Designing a nanobody against a Pseudomonas YecA family protein

Our target was a YecA family protein from Pseudomonas, with this sequence: MSNPITDQELDELGELLFKYGNDDAILDVSELDGFVNALCSSPHLLLPSEWLPEVSGGKLPRFKSKAQAQRYTDLIIKFYNTVAIMLSEATDELNLFFEVRDTAQGEIVVLEEWCFGYMRGVRLGRWTELPAQLQKYLDAIALHGSEENFSVLDKMSLEEHQATVPLVVDAVHVLYLYQRQQRLG

The starting binder was a nanobody of 124 residues: EVQLVESGGGLVRAGGSLRLSCAASLRSDNTFIRIMGWFRQDPGKEREFVAAIRWSNGFTSYPDSVKGRFTISKDNARNAVYLQMNNLKPEDTAVYYCAVNLHPRSNRGDYDYWGQGTQVTVSS

Folding the sequences together gives this model.
Amino acid sequence: MSNPITDQELDELGELLFKYGNDDAILDVSELDGFVNALCSSPHLLLPSEWLPEVSGGKLPRFKSKAQAQRYTDLIIKFYNTVAIMLSEATDELNLFFEVRDTAQGEIVVLEEWCFGYMRGVRLGRWTELPAQLQKYLDAIALHGSEENFSVLDKMSLEEHQATVPLVVDAVHVLYLYQRQQRLG
Amino acid sequence: EVQLVESGGGLVRAGGSLRLSCAASLRSDNTFIRIMGWFRQDPGKEREFVAAIRWSNGFTSYPDSVKGRFTISKDNARNAVYLQMNNLKPEDTAVYYCAVNLHPRSNRGDYDYWGQGTQVTVSS
């Protein structure tokens, strides 16, 4: 079992994602976390060679050195492995990397990057139709993570946004367990 | 509606420095800056990316053409970004535009709002 990613490595990863990003790339740890959670919850588990290109937007970044290219790749894979282990050993508490903002009224959670990443992983993983009773869980993530819902989100109050946080958290666990069962069965 | 107010442009000799400022007036308490950036454009040419800063963590990005000479920074309290431009060259002459990407987004990957632009002219 490899060592889990550290806070210092997460900061480094976030910096590299933004530094070597482009319009089509995953630019932050929150979007990467959503993406990887969806990959780990896919009907078929993809190999790193199949999903790593999506992280860089389908283009090879112009790395400043071979060492930087290796570090970028190594941290992304280490992050993936950390998430995979968390989900496989899952209890009632998942460690999800949502963006958090401090406001005059307190901390708020920003779900859009995370959910956008998740839906990106759903598309790459070529998810098939879910049973009707499970579709509502994917819909909770898609609300924040799909372009067709941007106008809906724009009309929601801050309180309405925050009320959806536990729904997204619940959906991650439910969808992972269902898909893992399908793969094993 | 978000309003972007740019300032700090002007005329400077080659080798000189300028500092651009851009402040965002957000429309509501459920709107948050995700990324702010600077672009530049000469008449008749394509717009060029200059600098960006991610609001949540302060990480920055620059093209090779300005790395080491330009620095973007932010002020959370003012919802403002600054572009410090050092060792300016005649090639840096352009209209500089401030841009912002917001939560909730209006589109995937593109900036939602743009400023009116501020002229930077670098004389030889």

Let me walk you around the site, numbering each chain sequentially rather than by an antibody scheme. The target offered a mostly helical surface rich in acids, including D28, E99, E112, E113, E147 and D154. Among them lay hydrophobic side chains such as F18, I108, F150 and L158. All three of the nanobody's binding loops, the CDRs, reached this surface.

Every structure and binding outcome here was predicted by computer, and none was measured. Each mutant was built on the best design so far, which I'll call the working design, and compared with it.

The first mutant combined F32H and F59K. The binder's F32, in CDR1, had rested on target I108, while F59, in CDR2, had covered target G14, E15 and F18. The pair probably left the binder holding the target far less tightly. No reliable pose emerged, so I can only suggest that polar side chains were poor substitutes for one or both phenyl rings.

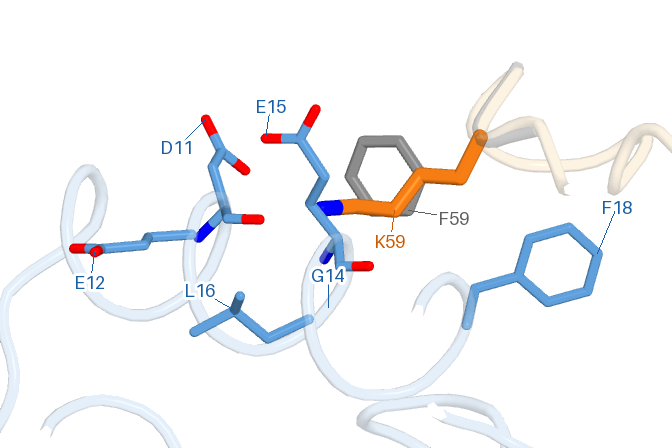
F59K is shown on the earlier design's pose near target G14, E15 and F18, with the old side chain gray, the new one orange and target residues blue. These views use one predicted model apiece and draw its polar contacts as dashes; a bond that most other predictions lack is treated as absent in the text.

Next, the same two rings were replaced through F32G and F59N. The predicted effect on binding, judged against the working design, was a reduction. Again the binder could not be placed with confidence, and this mutant alone could not tell us which mutation mattered.

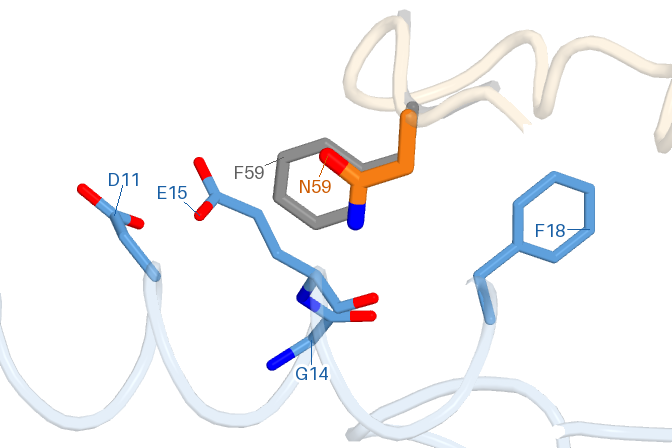
F59N is shown beside target D11, G14, E15 and F18.

Then came F32G by itself, removing the ring that had met target I108. This binder was expected to stick far worse than the working design. There was no trustworthy pose, but glycine presumably gave up hydrophobic contact and loosened CDR1. Why the loss had been milder with F59N alongside remained unexplained.

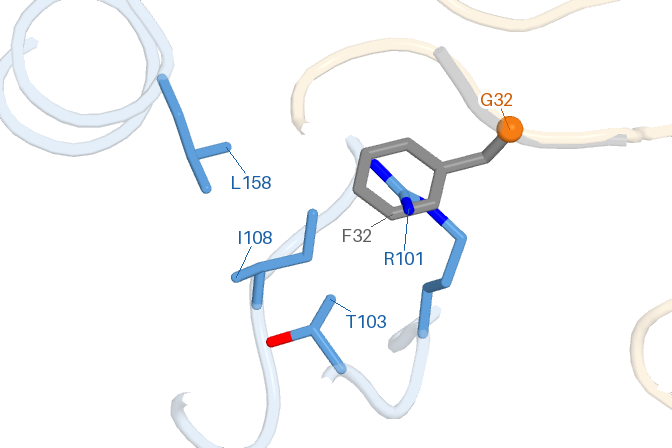
F32G is shown among target R101, T103, I108 and L158.

The fourth mutant paired R34K with N101I. In CDR1, R34 had formed a salt bridge with target E113, whereas the binder's N101, in CDR3, had no lasting contact with the target. The pair was computed to be an affinity-reducing change. With the pose uncertain, I cannot separate lysine's shorter reach from a possible disturbance of CDR3 by isoleucine.

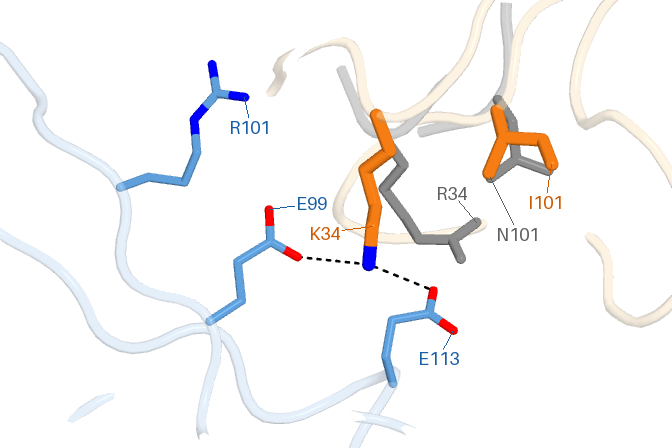
R34K and N101I are shown with target E99, R101 and E113.

R34E and F59L changed that same partner of target E113, along with the ring over target G14, E15 and F18. Together they probably left the binder far more weakly attached. No dependable pose was found. A glutamate facing E113 would plausibly be repelled, although the leucine may have shared the blame.

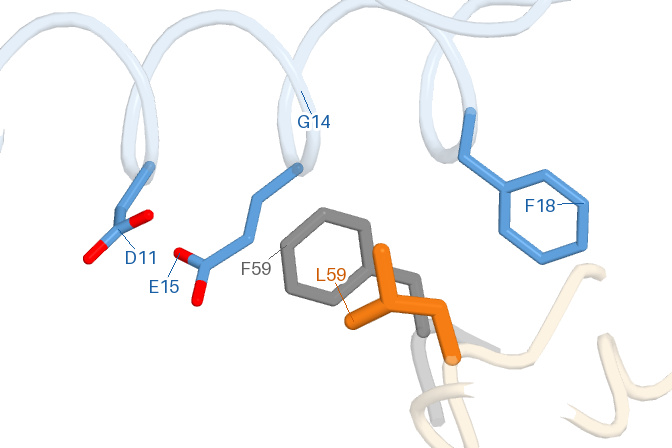
F59L is shown next to target D11, G14, E15 and F18.

R27Y replaced a CDR1 arginine that had made a salt bridge with target D154. Its modelled effect on binding was about neutral, and the working design kept R27. The tyrosine found no regular partner on the target, which suggests that the salt bridge had contributed little, as is common for charge pairs exposed to water.

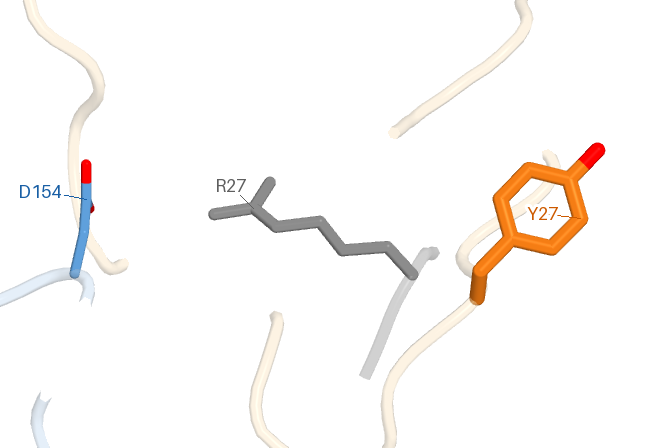
R27Y is shown with target D154.

The next mutant carried F59I and R108K. The binder's F59 had lain against target G14, E15 and F18. Its R108, in CDR3, had paired with target E31 and touched E147, close to the target's positively charged R120. This binder was predicted to stick worse than the working design, and its placement was unresolved. A branched isoleucine may have covered the helix less well than a flat ring, but neither mutation was tested alone.

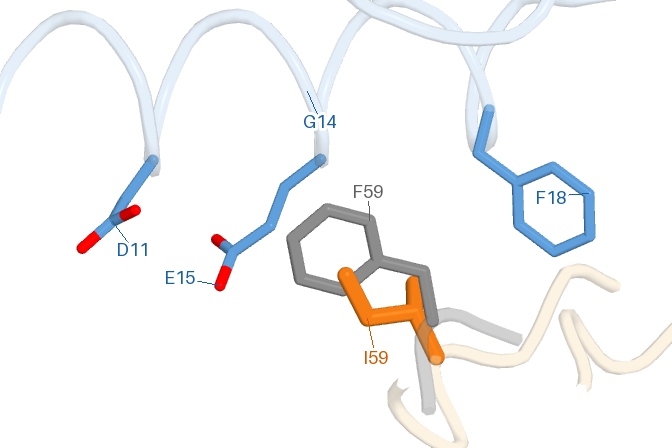
F59I is shown against target D11, G14, E15 and F18.

N30Q lengthened a CDR1 side chain that had hydrogen-bonded to the backbone of target M156 and leaned on L158. In the prediction, this was a strongly affinity-reducing change. No convincing pose remained. Since glutamine offers the same amide one carbon farther out, my inference is that this spot demanded a precise reach.

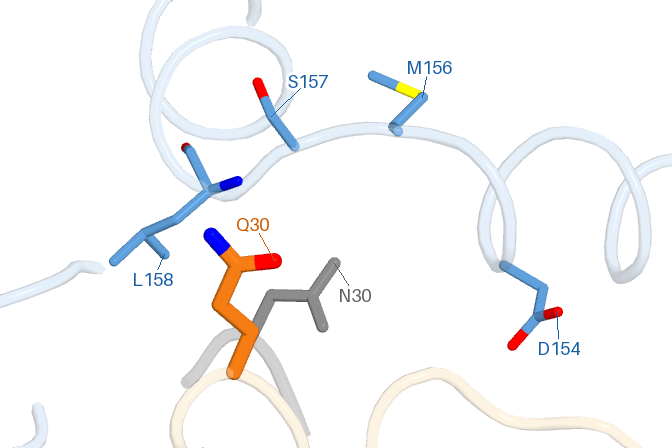
N30Q is shown near target D154, M156, S157 and L158.

I35F and N101S came next, still on the starting sequence. I35, in CDR1, had touched target F18, and the binder's N101 had no stable partner across the interface. The pair probably left the binder gripping the target more tightly, and both mutations entered the working design.

F35 now lay against target L27, while S101 still made no consistent contact. Elsewhere, binder F32 gained target V110 and L158, and binder H103 traded target V110 for F150. Binder R105 lost a backbone hydrogen bond to target E112, and R108 left target E147. The larger ring may have filled space and reseated the loops, though serine could also have helped by reshaping CDR3.

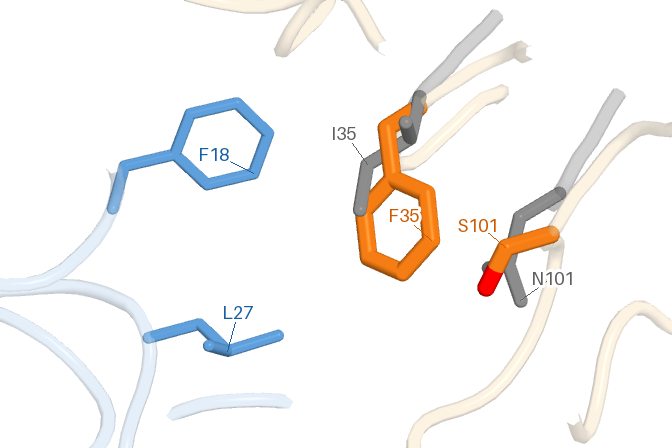
I35F and N101S are shown with target F18 and L27.

R108S shortened the CDR3 arginine, which by now rested on target D23. The binder bearing it was expected to stick about as well as the working design, so it was not adopted. Serine also touched D23. Binder A52 picked up target F18 as F59 lost it, and binder F32 lost target L158. Apparently position 108 needed neither length nor charge in this setting.

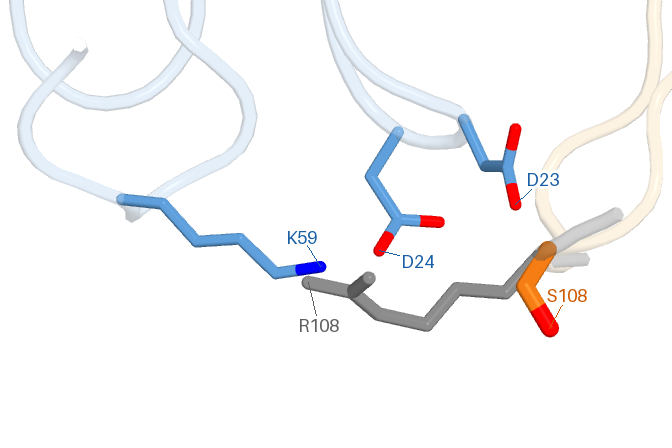
R108S is shown with the target's D23, D24 and K59.

F59Y added a hydroxyl to the CDR2 ring over target G14, E15 and F18. It was computed to be roughly affinity-neutral, and F59 stayed. Tyrosine kept E15 and F18 but gave up G14, so an aromatic face seemed sufficient, with no evident benefit from the hydroxyl.

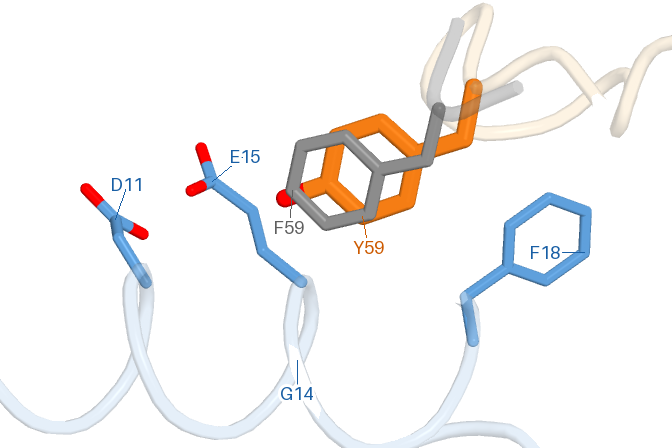
F59Y is shown beside target D11, G14, E15 and F18.

R34Y put a ring in place of the CDR1 arginine bridged to target E113. It probably left the binder holding on about as tightly, and was not carried forward. Tyrosine spread across target V110, E112 and E113, and binder F32 reached target H161. Hydrogen bonds from binder H103 to target E112 and from binder S106 to target E147 disappeared. Broader packing may have compensated for the lost polar contacts.

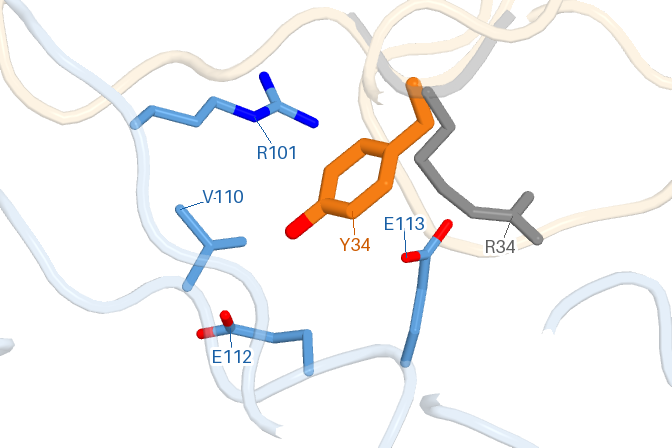
R34Y is shown among target R101, V110, E112 and E113.

R105Y and R108H replaced two CDR3 arginines, which had touched target F150 and D23 respectively. The predicted effect, against the working design, was a reduction in binding. Yet Y105 hydrogen-bonded to target D154, and H108 to target E31, R120 and the backbone of A25. Meanwhile binder H103 shifted onto target V110 and E113, losing F150 and its hydrogen bonds to E112 and D154. That rearrangement, or the loss of positive charge near an acidic surface, may have outweighed the new bonds.

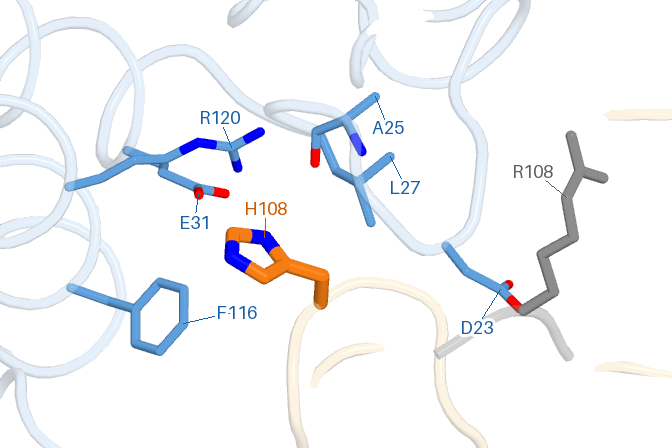
R108H is shown near target D23, A25, E31, F116 and R120, with the old binder laid onto the new pose.

Another mutant joined D29E with S106L. D29, in CDR1, had only grazed target L158, while S106, in CDR3, had hydrogen-bonded to target E147 through both backbone and side chain. The combination was modelled as affinity-reducing. E29 settled against L158, but the binder's N30 and F32 lost their hold on it. L106 left E147 and merely brushed target D23, and binder H103 lost its hydrogen bond to target E112. Disruption in either loop could have been responsible.

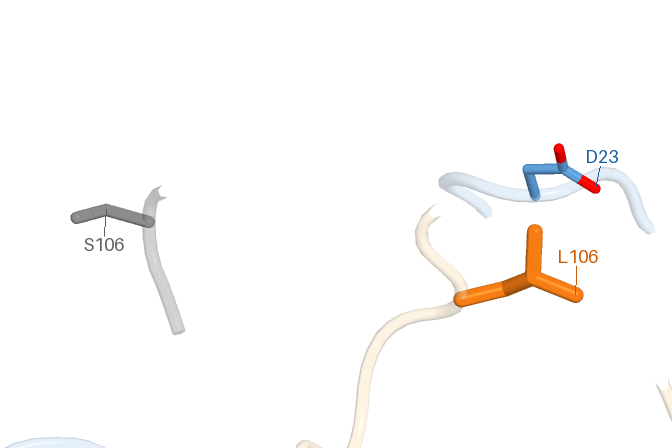
S106L is shown with target D23, with the old binder laid onto the new pose.

R54K altered a CDR2 arginine that had pressed against target F18 and D28 and formed salt bridges with D28, E99 and E113. It probably left the binder holding the target far more tightly, and it joined the working design.

Lysine kept the packing and the bridges to D28 and E113. Around it, binder A52 met target F18, binder S56 turned its contact with target E99 into a hydrogen bond, and binder S61 bonded to the backbone of F18. Perhaps the slimmer cation let CDR2 settle closer. Notice that all the new contacts belonged to its neighbours.

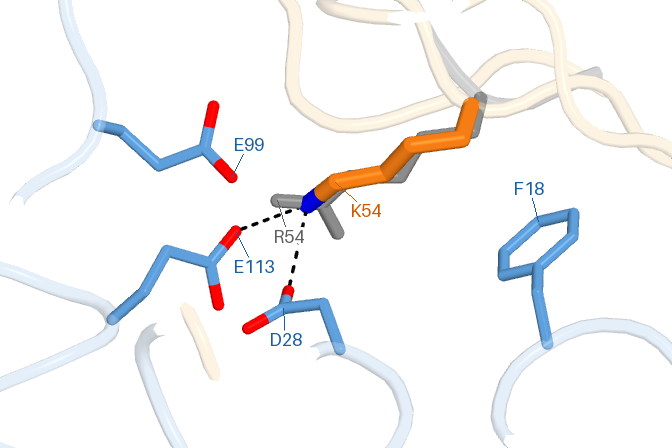
R54K is shown among target F18, D28, E99 and E113.

N107L changed a CDR3 asparagine that had only skimmed target D23 and D24. The binder bearing it was predicted to stick better than the working design, and the mutation was kept. Leucine nestled against target F18, G21 and L27. Binder S106 exchanged its bonds to target E147 for contact with D23, while binder R105 formed a salt bridge with E147 and P104 met target F150. The likely gain was fuller burial of the hydrophobic patch that binder F35 already touched.

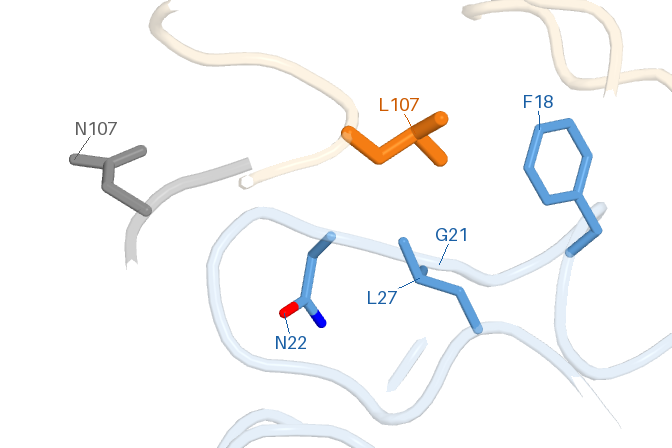
N107L is shown near target F18, G21, N22 and L27, with the old binder laid onto the new pose.

The best design overall thus carried I35F, R54K, N101S and N107L, and was predicted to bind far better than the start, in a confidently modelled pose. Here is its sequence: EVQLVESGGGLVRAGGSLRLSCAASLRSDNTFIRFMGWFRQDPGKEREFVAAIKWSNGFTSYPDSVKGRFTISKDNARNAVYLQMNNLKPEDTAVYYCAVSLHPRSLRGDYDYWGQGTQVTVSS

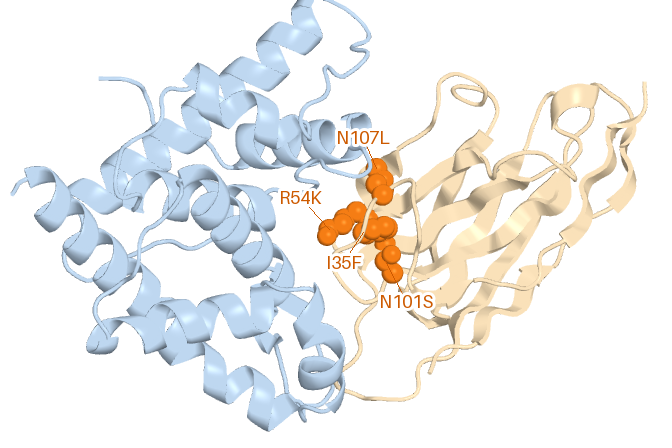
The whole final complex is shown with the target pale blue, the binder pale orange and the side chains that differ from the start as orange spheres.

So what did this target want? The predictions favored hydrophobic cover over its F18 and L27, supplied by binder L107 and F35, although F35 was only tested together with S101. They favored lysine over arginine at binder position 54, facing target D28, E99 and E113. In CDR1 they favored keeping the short amide of N30 against the backbone of target M156, and the ring of F32 against target I108. The best design also retained binder H103 and R105 around target E112, E147 and F150.

There was some freedom on the binder. Position 59 accepted phenylalanine or tyrosine, positions 27 and 34 arginine or tyrosine, and position 108 arginine or serine. The clearest things to avoid were glycine at 32 and glutamine at 30. Nonaromatic residues at 59, an acid at 34, leucine at 106 and replacing both CDR3 arginines were also disfavored, though only in double mutants. Overall, the predictions favored a binder that covered the target's hydrophobic patches and met the surrounding acids with positive side chains of a fitting size.